Side-chain changes in a minibinder against presqualene diphosphate synthase HpnD

The starting design was a four-helix minibinder of 84 residues, directed against presqualene diphosphate synthase HpnD from Rhodospirillales. All structures and binding outcomes described here were computed, not measured.

Target sequence: MTDRMDDDAAFVAAVTRAAGTSFYRGMTVLPARRRTAMYGIYAFCRAVDDIADEEAPLETKRAGLDIWRQRIDRLSEGGDDPVTRVLRDASLRYALRQADFHAVIDGMAMDAGAPIIAPDAAFLDLYCDRVASAVGRLAIRVFGEVSPDGDLVAYHLGRALQLTNILRDVGEDAARGRIYLPREALVAAAVPLDPALIVASPGLPHAMGRIGTEASGHYAEAEAAMARCAPGAVRPARMMGAAYRPLLEGMRRRGFRDPTRRPRLPAWRKALLAAQLLMFTDRRA

Starting design: SDKEKAQRQVVRALMKVLAKYYDANGVDSRPVVKYFKENADDPAFAAGAAVFVFFAELIRGAGFLARLVDEGLKEVDKEDADNS

Modelled complex:
């Protein structure tokens, strides 16, 4: 019904706004149906991420995630609430696949249990697929790229982005008792598999360099795949790649020798923020 | 139109953020600036930029990009107000 669909669109927009994203204004440039589909995907991702991250027994988190698996399984039967009705409409309109929704849920489940510490390379690849590439597959279909090349863009770019995050965050992850670098790279570089020891290990830059090379290969393959897609459909993917490649290139140029170093925020933004507080307070009086 | 103005603002904000981010990390920003300028008047490009910002919230570890673009939009809003 038209009135329900308008109410459902308003609901997922409100969920997105309430989650604190300040960029919902920019979303008004999208056609309404495409915008609503994106808000539905956001609401879904937030709901499952919140379940996985809550302070609760693992069994409680698993039960919550299983409820979402059942809701996704039954999506073709219609939705019970605004989010699932939006996801059903988006799935029909943009040919979204249930497997990609399940991958997102499964990726959150991988983080819900015991801390990840030096997983094998196959586990890491599956993790990157589920927490990044799967989201990319949903998004690129909303933008009209339903071809195998669109899947290749999401496959490679999601992996490239997530490996870059893992490299960026080695020190922060270790402080939380986690190691997302793969066991094979760590062992080959004689790096201890202990979060307390990894940052100081002389072999860590070599292990990270191996993963940096893999990430660079994924950026290159994503670029090749995007060249075979409709330019409009892959613009968000190009922009994500453009935003992330400087992080990887900076870390590679430094030889990964400072794993606790955070990405640089441009110095002018710090100065601008301070000036804005002084100037805009006076101007807005 | 207001939609066309919002489209150009999102594109300008993202271009500025990426160029400054490239410069701060020692990466040549000229290719990304050229890319944005060549597409600045294309409504589909503006839609892509808006969705990029939205997806920065969804990729684990990418939320810092969304915050940077928010700061860039505030700068564009200030520039447009100062120039009006």
């Amino acid at each position: 019904m038209t009135d329900r669909m308008d109410d459902d669109a308003a609901f997922v927009a409100a969920v997105t706004r309430a989650a604190g994203t300040s960029f919902y204004r920019g979303m008004t440039v999208l056609p309404a149906r495409r915008r609503t589909a994106m808000y539905g995907i956001y609401a879904f991702c937030r709901a499952v991420d919140d379940i996985a991250d809550e302070e609760a027994p693992l069994e409680t988190k698993r039960a919550g995630l299983d409820i979402w698996r059942q809701r996704i399984d039954r999506l073709s039967e219609g939705g019970d609430d605004p989010v699932t009705r939006v996801l059903r409409d988006a799935s029909l309109r943009y040919a979204l696949r249930q497997a990609d929704f399940h991958a997102v849920i499964d990726g959150m489940a991988m983080d819900a249990g015991a801390p990840i510490i030096a997983p094998d390379a196959a586990f890491l690849d599956l993790y990157c697929d589920r927490v990044a590439s799967a989201v990319g597959r949903l998004a690129i279909r909303v933008f009209g790229e339903v071809s195998p090349d669109g899947d290749l863009v999401a496959y490679h770019l999601g992996r490239a982005l997530q490996l870059t995050n893992i490299l960026r965050d080695v020190g922060e992850d270790a402080a939380r008792g986690r190691i997302y670098l793969p066991r094979e790279a760590l062992v080959a570089a004689a790096v201890p598999l202990d979060p307390a020891l990894i940052v100081a290990s002389p072999g860590l830059p070599h292990a990270m360099g191996r993963i940096g090379t893999e990430a660079s290969g994924h950026y290159a393959e994503a670029e090749a795949a995007m060249a075979r897609c409709a330019p409009g459909a892959v613009r968000p993917a190009r922009m994500m790649g453009a935003a992330y490649r400087p992080l990887l290139e900076g870390m590679r140029r430094r030889g990964f020798r400072d794993p606790t170093r955070r990405p640089r925020l441009p110095a002018w933004r710090k100065a601008l923020l301070a000036a804005q507080l002084l100037m805009f307070t006076d101007r807005r009086a | 139109s207001d939609k066309e103005k919002a489209q150009r603002q999102v594109v300008r904000a993202l271009m500025k953020v990426l160029a400054k981010y490239y410069d701060a990390n020692g990466v040549d920003s000229r290719p990304v600036v050229k890319y944005f300028k060549e597409n600045a008047d294309d409504p589909a490009f503006a839609a892509g930029a808006a969705v990029f910002v939205f997806f920065a919230e969804l990729i684990r570890g990418a939320g810092f990009l969304a915050r940077l673009v928010d700061e860039g939009l505030k700068e564009v809003d200030k520039e447009d107000a100062d120039n009006s």

The binder's third helix lay against a largely hydrophobic surface, with Phe52 on target Met239 and Met240, Phe54 on target Met38 and Tyr42, and Phe55 on target Val135 and Ala139. In the following loop, binder Arg60 formed salt bridges with target Asp49 and Asp111, and the other helices added flanking contacts. Each variant was made from the best binder so far, the incumbent, and compared with it.

1. Isoleucine in place of both Phe54 and Phe55 was predicted to be damaging. The rings had covered a patch running from target Met27 and Tyr42 to Val135 and Ala139. Isoleucine is hydrophobic too, but shorter and branched near the backbone, so it may have filled this space poorly. The variant could not be placed reliably on the target.

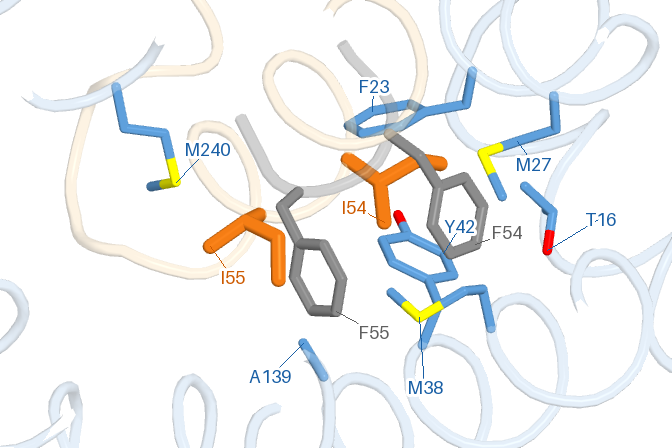
Isoleucine in place of Phe54 and Phe55 near target Met27, Met38, Tyr42 and Ala139, with old side chains gray, new ones orange and target residues blue. Only one of the repeated predictions is pictured each time, with dashes for its possible hydrogen bonds; only those that persist from model to model count as bonds in the text.

2. Serine in place of both Ala50 and Glu57 was predicted to be tolerated, leaving binding essentially unchanged. Ala50 had touched target Gly26 and Met27, and the similarly small serine hydrogen-bonded to the Gly26 backbone. Binder position 57 exchanged target Thr21 for Phe23. With no net benefit, the starting design remained the incumbent.

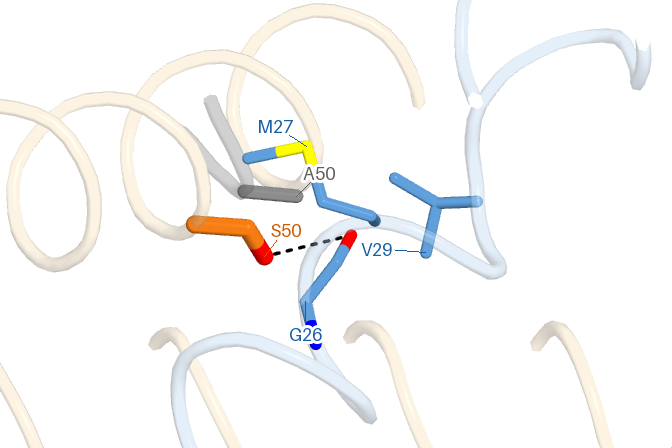
Serine in place of Ala50, beside target Gly26, Met27 and Val29.

3. Glutamate in place of Phe36, with threonine in place of Glu57, was damaging in the prediction. The original residues had rested on target Met239 and Thr21, respectively. A carboxylate is a poor partner for methionine and may have been the problem, but no dependable model of the complex emerged.

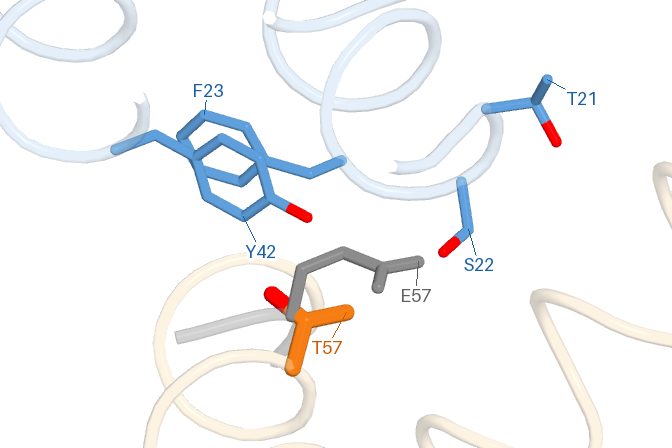
Threonine in place of Glu57, near target Thr21, Ser22, Phe23 and Tyr42.

4. A variant with leucine in place of Ala50 and serine in place of Phe55 was also predicted to be damaging. Its position on the target was uncertain. Leucine may have crowded target Gly26 and Met27, while serine could hardly replace an aromatic ring against target Val135 and Ala139.

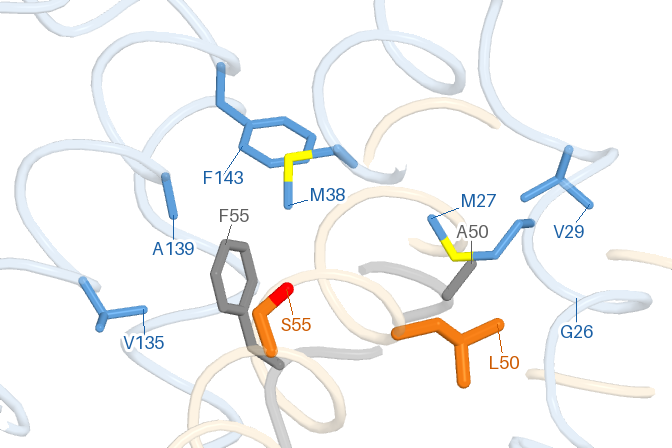
Leucine in place of Ala50 and serine in place of Phe55, overlaid on the earlier pose near target Gly26, Met27, Val135 and Ala139.

5. Combining arginine in place of Gln7 with proline in place of Glu57 had a damaging predicted effect. Gln7 had touched target Val29, and Glu57 target Thr21, but the new contacts could not be established. Proline lacks the amide hydrogen used in helical bonding and may have distorted the end of the third helix.

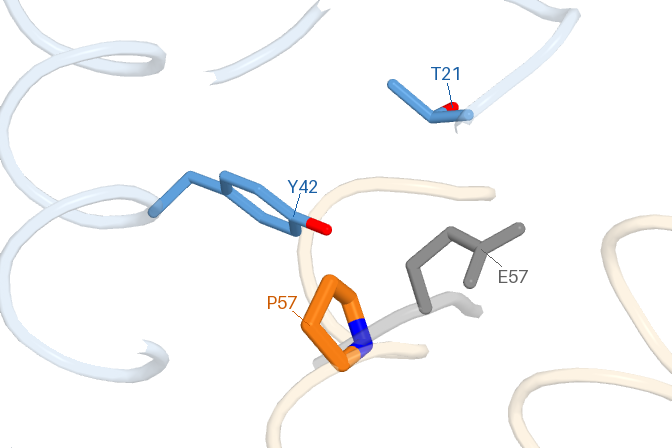
Proline in place of Glu57, overlaid on the earlier pose near target Thr21 and Tyr42.

6. Lysine in place of Arg60 and tyrosine in place of Leu73 were together predicted to be highly advantageous. In a shifted pose, lysine kept the salt bridges to target Asp49 and Asp111, added one to Asp53 and touched Val131. Tyrosine lay against target Ser22 and Arg25, at a surface leucine had only grazed. A better fit among the acids and the ring's broader face may both have helped. This variant became the incumbent.

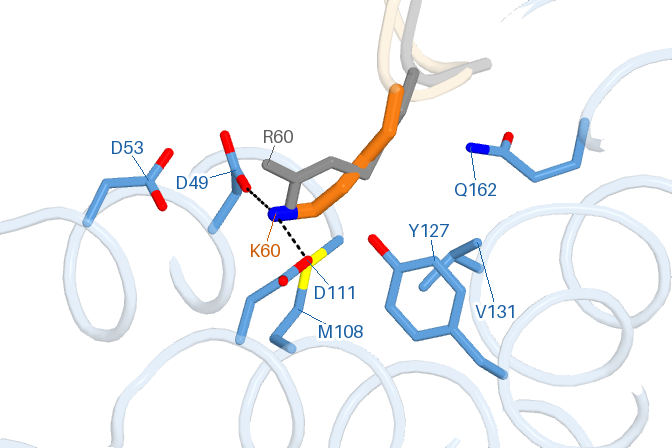
Lysine in place of Arg60, among target Asp49, Asp53, Met108, Asp111 and Val131.

7. Tyrosine in place of both Ala50 and Gly61 was predicted to be severely damaging. Ala50 had sat against target Gly26, and the Gly61 backbone had hydrogen-bonded to target Arg168. No reliable pose was found. The rings may have been too bulky, or the loop may have needed glycine's flexibility.

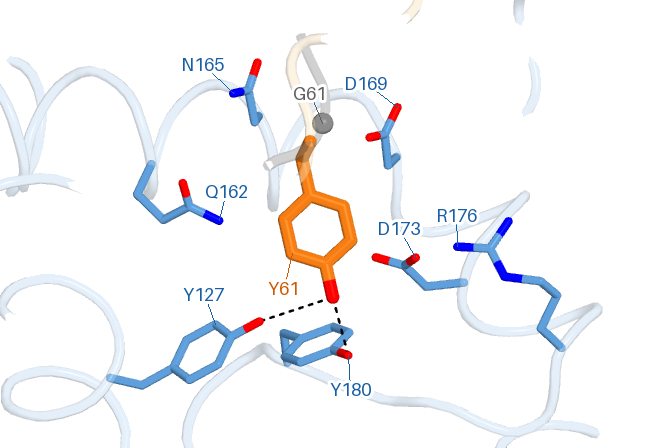
Tyrosine in place of Gly61, near target Tyr127, Gln162, Asn165 and Asp169.

8. Tyrosine in place of Ala50, now with serine in place of Asn83, gave a damaging prediction. The ring reached beyond target Gly26 to Phe23 and Val29, but the binder shifted and its Lys60 lost contact with target Val131. Binder position 83 made no lasting contact in either form, so bulk at position 50 seemed the likelier cause.

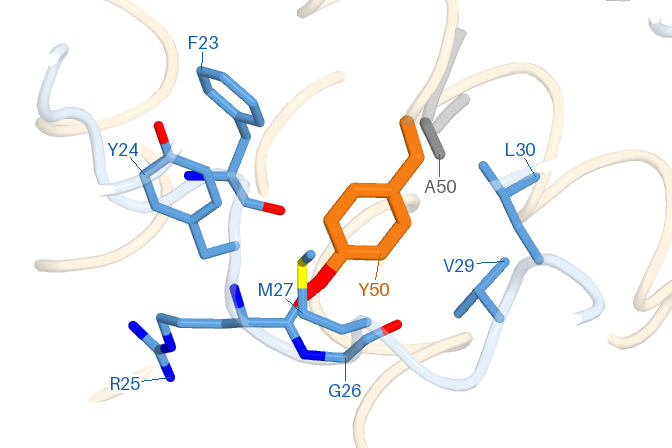
Tyrosine in place of Ala50, beside target Phe23, Gly26 and Val29.

9. Leucine in place of Phe52, with glutamate in place of Lys60, was predicted to be damaging. Leucine retained target Met240 and Ala243 but lost Met239. The pose shifted, and glutamate paired with target Arg168 and Tyr244, away from the aspartates that had held lysine. Charge repulsion plausibly drove it out, although the lost ring could also have mattered.

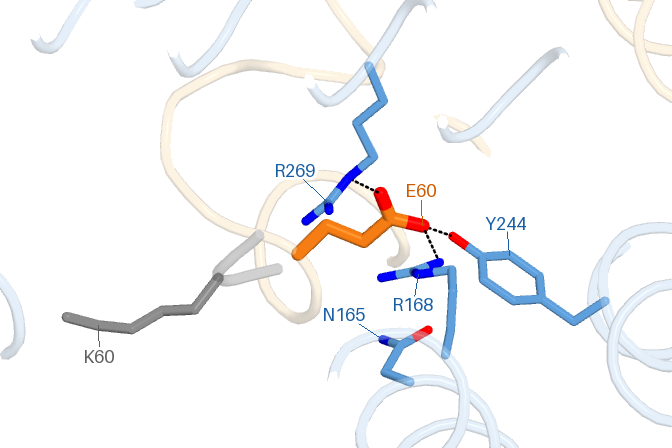
Glutamate in place of Lys60, near target Asn165, Arg168 and Tyr244, with the old binder overlaid on the new pose.

10. With methionine in place of Glu57 and leucine in place of Tyr73, the predicted effect was damaging. Methionine touched target Phe23, as glutamate had in the incumbent, whereas leucine gave up tyrosine's hold on target Ser22 and Arg25. This suggested a useful role for Tyr73, though the accompanying change and a shifted pose left room for doubt.

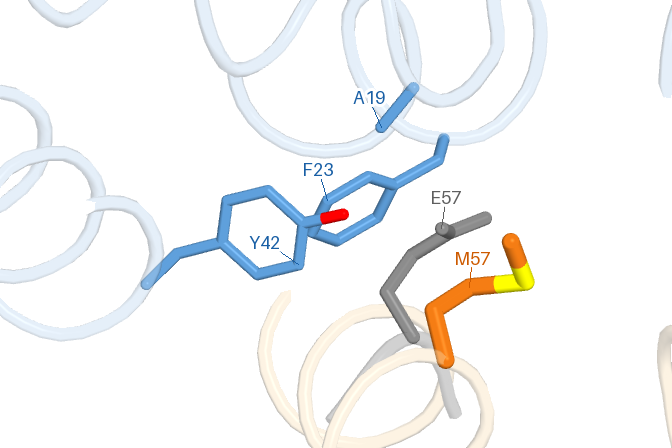
Methionine in place of Glu57, near target Ala19, Phe23 and Tyr42.

11. Histidine in place of Ser29 and tyrosine in place of Lys60 were predicted to be strongly damaging. The binder moved, and histidine found new partners in target Leu273 and Gln276. Tyrosine lay on target Asn165 and Arg168, without lysine's salt bridges. Losing the positive charge probably outweighed the added contacts.

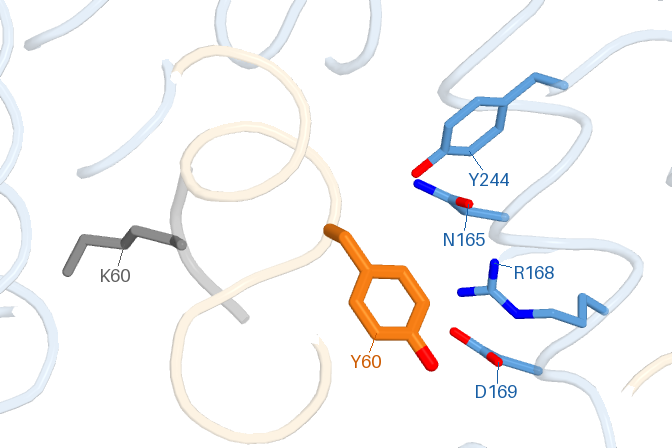
Tyrosine in place of Lys60, near target Asn165, Arg168 and Asp169, with the old binder overlaid on the new pose.

12. Isoleucine in place of Gly26, paired with arginine in place of Lys37, was severely damaging in the prediction. Neither binder residue had made steady contact, and the variant could not be confidently positioned, so contacts did not explain the result. Possibly the binder's first loop needed a backbone shape that isoleucine adopts poorly.

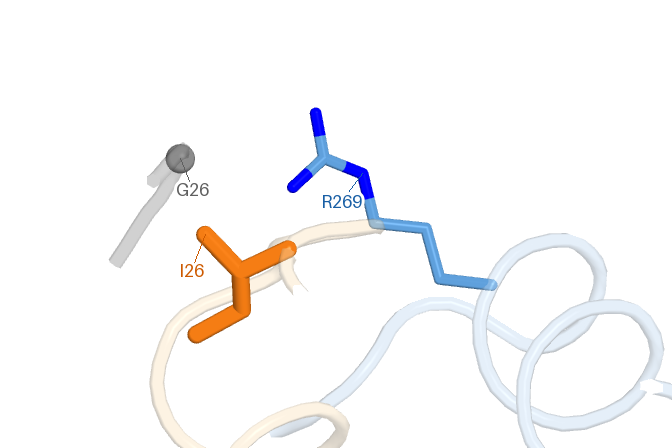
Isoleucine in place of binder Gly26, overlaid on the earlier pose near target Arg269.

13. Leucine in place of both Ala46 and Ala50 was predicted to be highly damaging. Ala46 had brushed target Val29 and Leu30, and Ala50 had rested on target Gly26. Although no trustworthy pose emerged, crowding would fit the pattern at position 50, where serine was accepted and every variant bearing leucine or tyrosine fared worse.

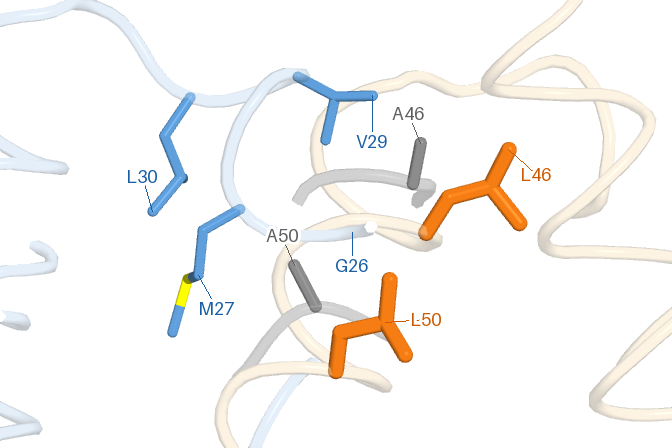
Leucine in place of Ala46 and Ala50, beside target Gly26, Met27, Val29 and Leu30.

14. Tryptophan in place of Val27, with asparagine in place of Glu79, had a strongly damaging predicted effect. Valine had no steady partner in the incumbent, whereas tryptophan reached target Pro246, Leu265, Lys270 and Leu273. Binder position 79 remained disengaged. The contacts left the loss unexplained, showing that more extensive packing need not improve a design.

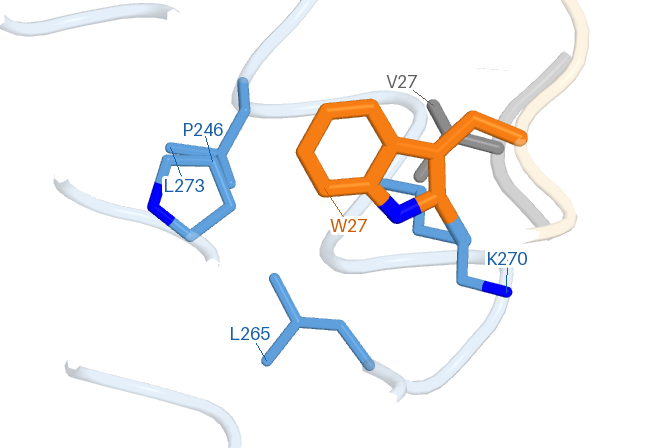
Tryptophan in place of Val27, near target Pro246, Leu265, Lys270 and Leu273, with the old binder overlaid on the new pose.

15. Isoleucine in place of Lys37 and glutamine in place of Ala47 were predicted to be advantageous. Isoleucine met target Phe280, a suitable hydrophobic partner, where lysine had made no lasting contact. Glutamine settled against target Val29 and Leu30, which alanine had scarcely reached, and hydrogen-bonded to target Arg34. Either could have contributed, and both were carried forward in the new incumbent.

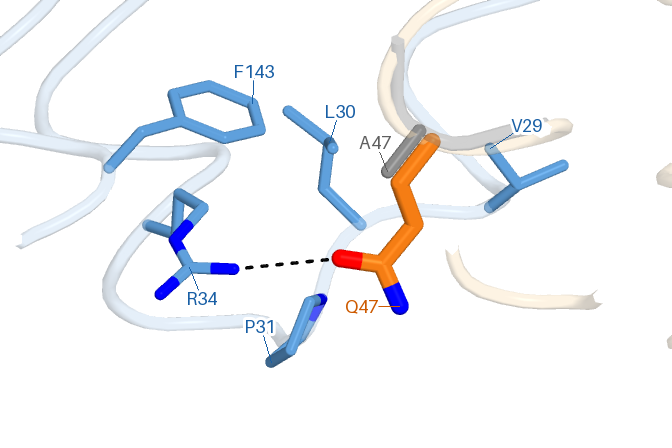
Glutamine in place of Ala47, beside target Val29, Leu30, Pro31 and Arg34.

16. A variant carrying tryptophan in place of Val10 and serine in place of Lys60 was predicted to be severely damaging. Tryptophan kept contact with target Gly26 and added Val29. Serine merely grazed target Arg168, forfeiting the incumbent's salt bridge to target Asp111 and backbone hydrogen bond to Asn165. As in variants 9 and 11, removal of the positive charge was a likely cause.

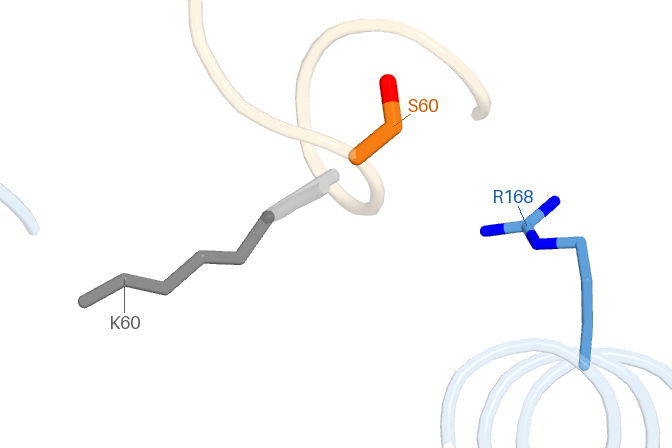
Serine in place of Lys60, near target Arg168, with the old binder overlaid on the new pose.

17. Valine in place of Tyr21, with glycine in place of Val51, was predicted to be highly advantageous. Tyr21 had lain on target Ala243 and Leu247, and Val51 on target Met38, Phe143 and Pro236, but their replacements hardly touched the target. Elsewhere, binder Asn25 gained a backbone hydrogen bond to target Arg253, while binder Asp42 lost its salt bridge to target Arg235. Smaller side chains may have let the helices settle better, though the contacts did not clearly explain so large a gain. Both changes were kept.

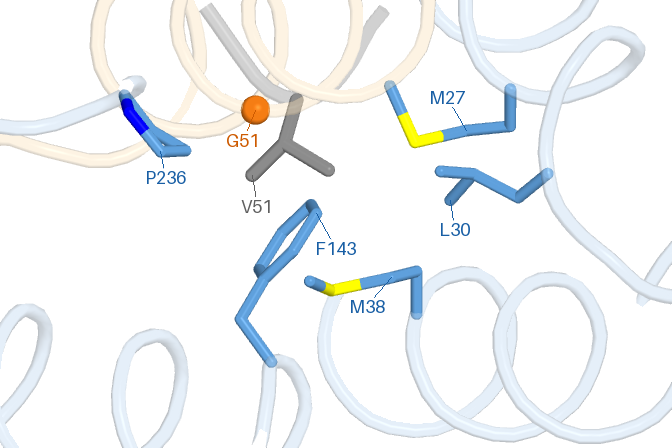
Glycine in place of Val51, near target Met38, Phe143 and Pro236.

Variant 17 was the best design overall, with a confidently modelled interface and predicted binding far better than that of the start. It carried Val21, Ile37, Gln47, Gly51, Lys60 and Tyr73.

Final design: SDKEKAQRQVVRALMKVLAKVYDANGVDSRPVVKYFIENADDPAFAQGAAGFVFFAELIKGAGFLARLVDEGYKEVDKEDADNS

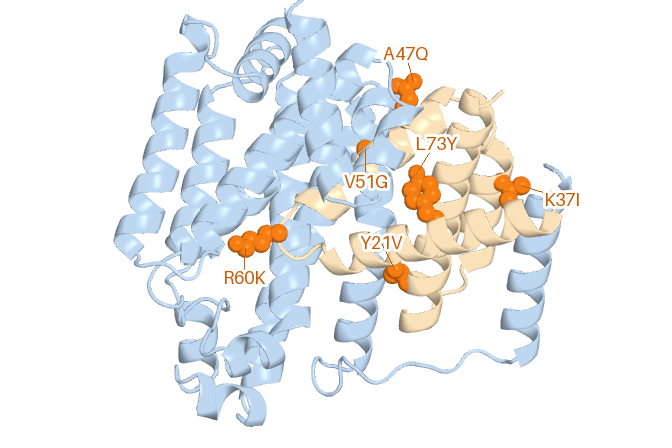
The final complex, with the target pale blue, the binder pale orange and side chains that differ from the start as orange spheres.

Against HpnD, the predictions favored a hydrophobic core on the binder's third helix: Phe52 against target Met239 and Met240, Phe54 and Phe55 around target Val135 and Ala139, and Leu58 on target Phe23 and Tyr42. In the adjoining loop they favored a positive charge at position 60, with lysine facing target Asp111 in the best designs, followed by glycine at 61. Around this core, the preferred binder had an aromatic Tyr73 on target Ser22 and Arg25, a hydrogen-bonding Gln47 at target Arg34, and a hydrophobic Ile37 on target Phe280. Small side chains were favored at binder positions 50 and 51, along with a compact one at 21.

The predictions disfavored bulk at binder position 50, loss of the charge at 60, and replacement of the core phenylalanines. Variants with proline at 57, glutamate at 36, tryptophan at 27, or large residues in place of the loop glycines at 26 and 61 also fared poorly. Because every variant carried two changes, these preferences remained inferences, best supported at positions 50 and 60, where the pattern recurred with different partners.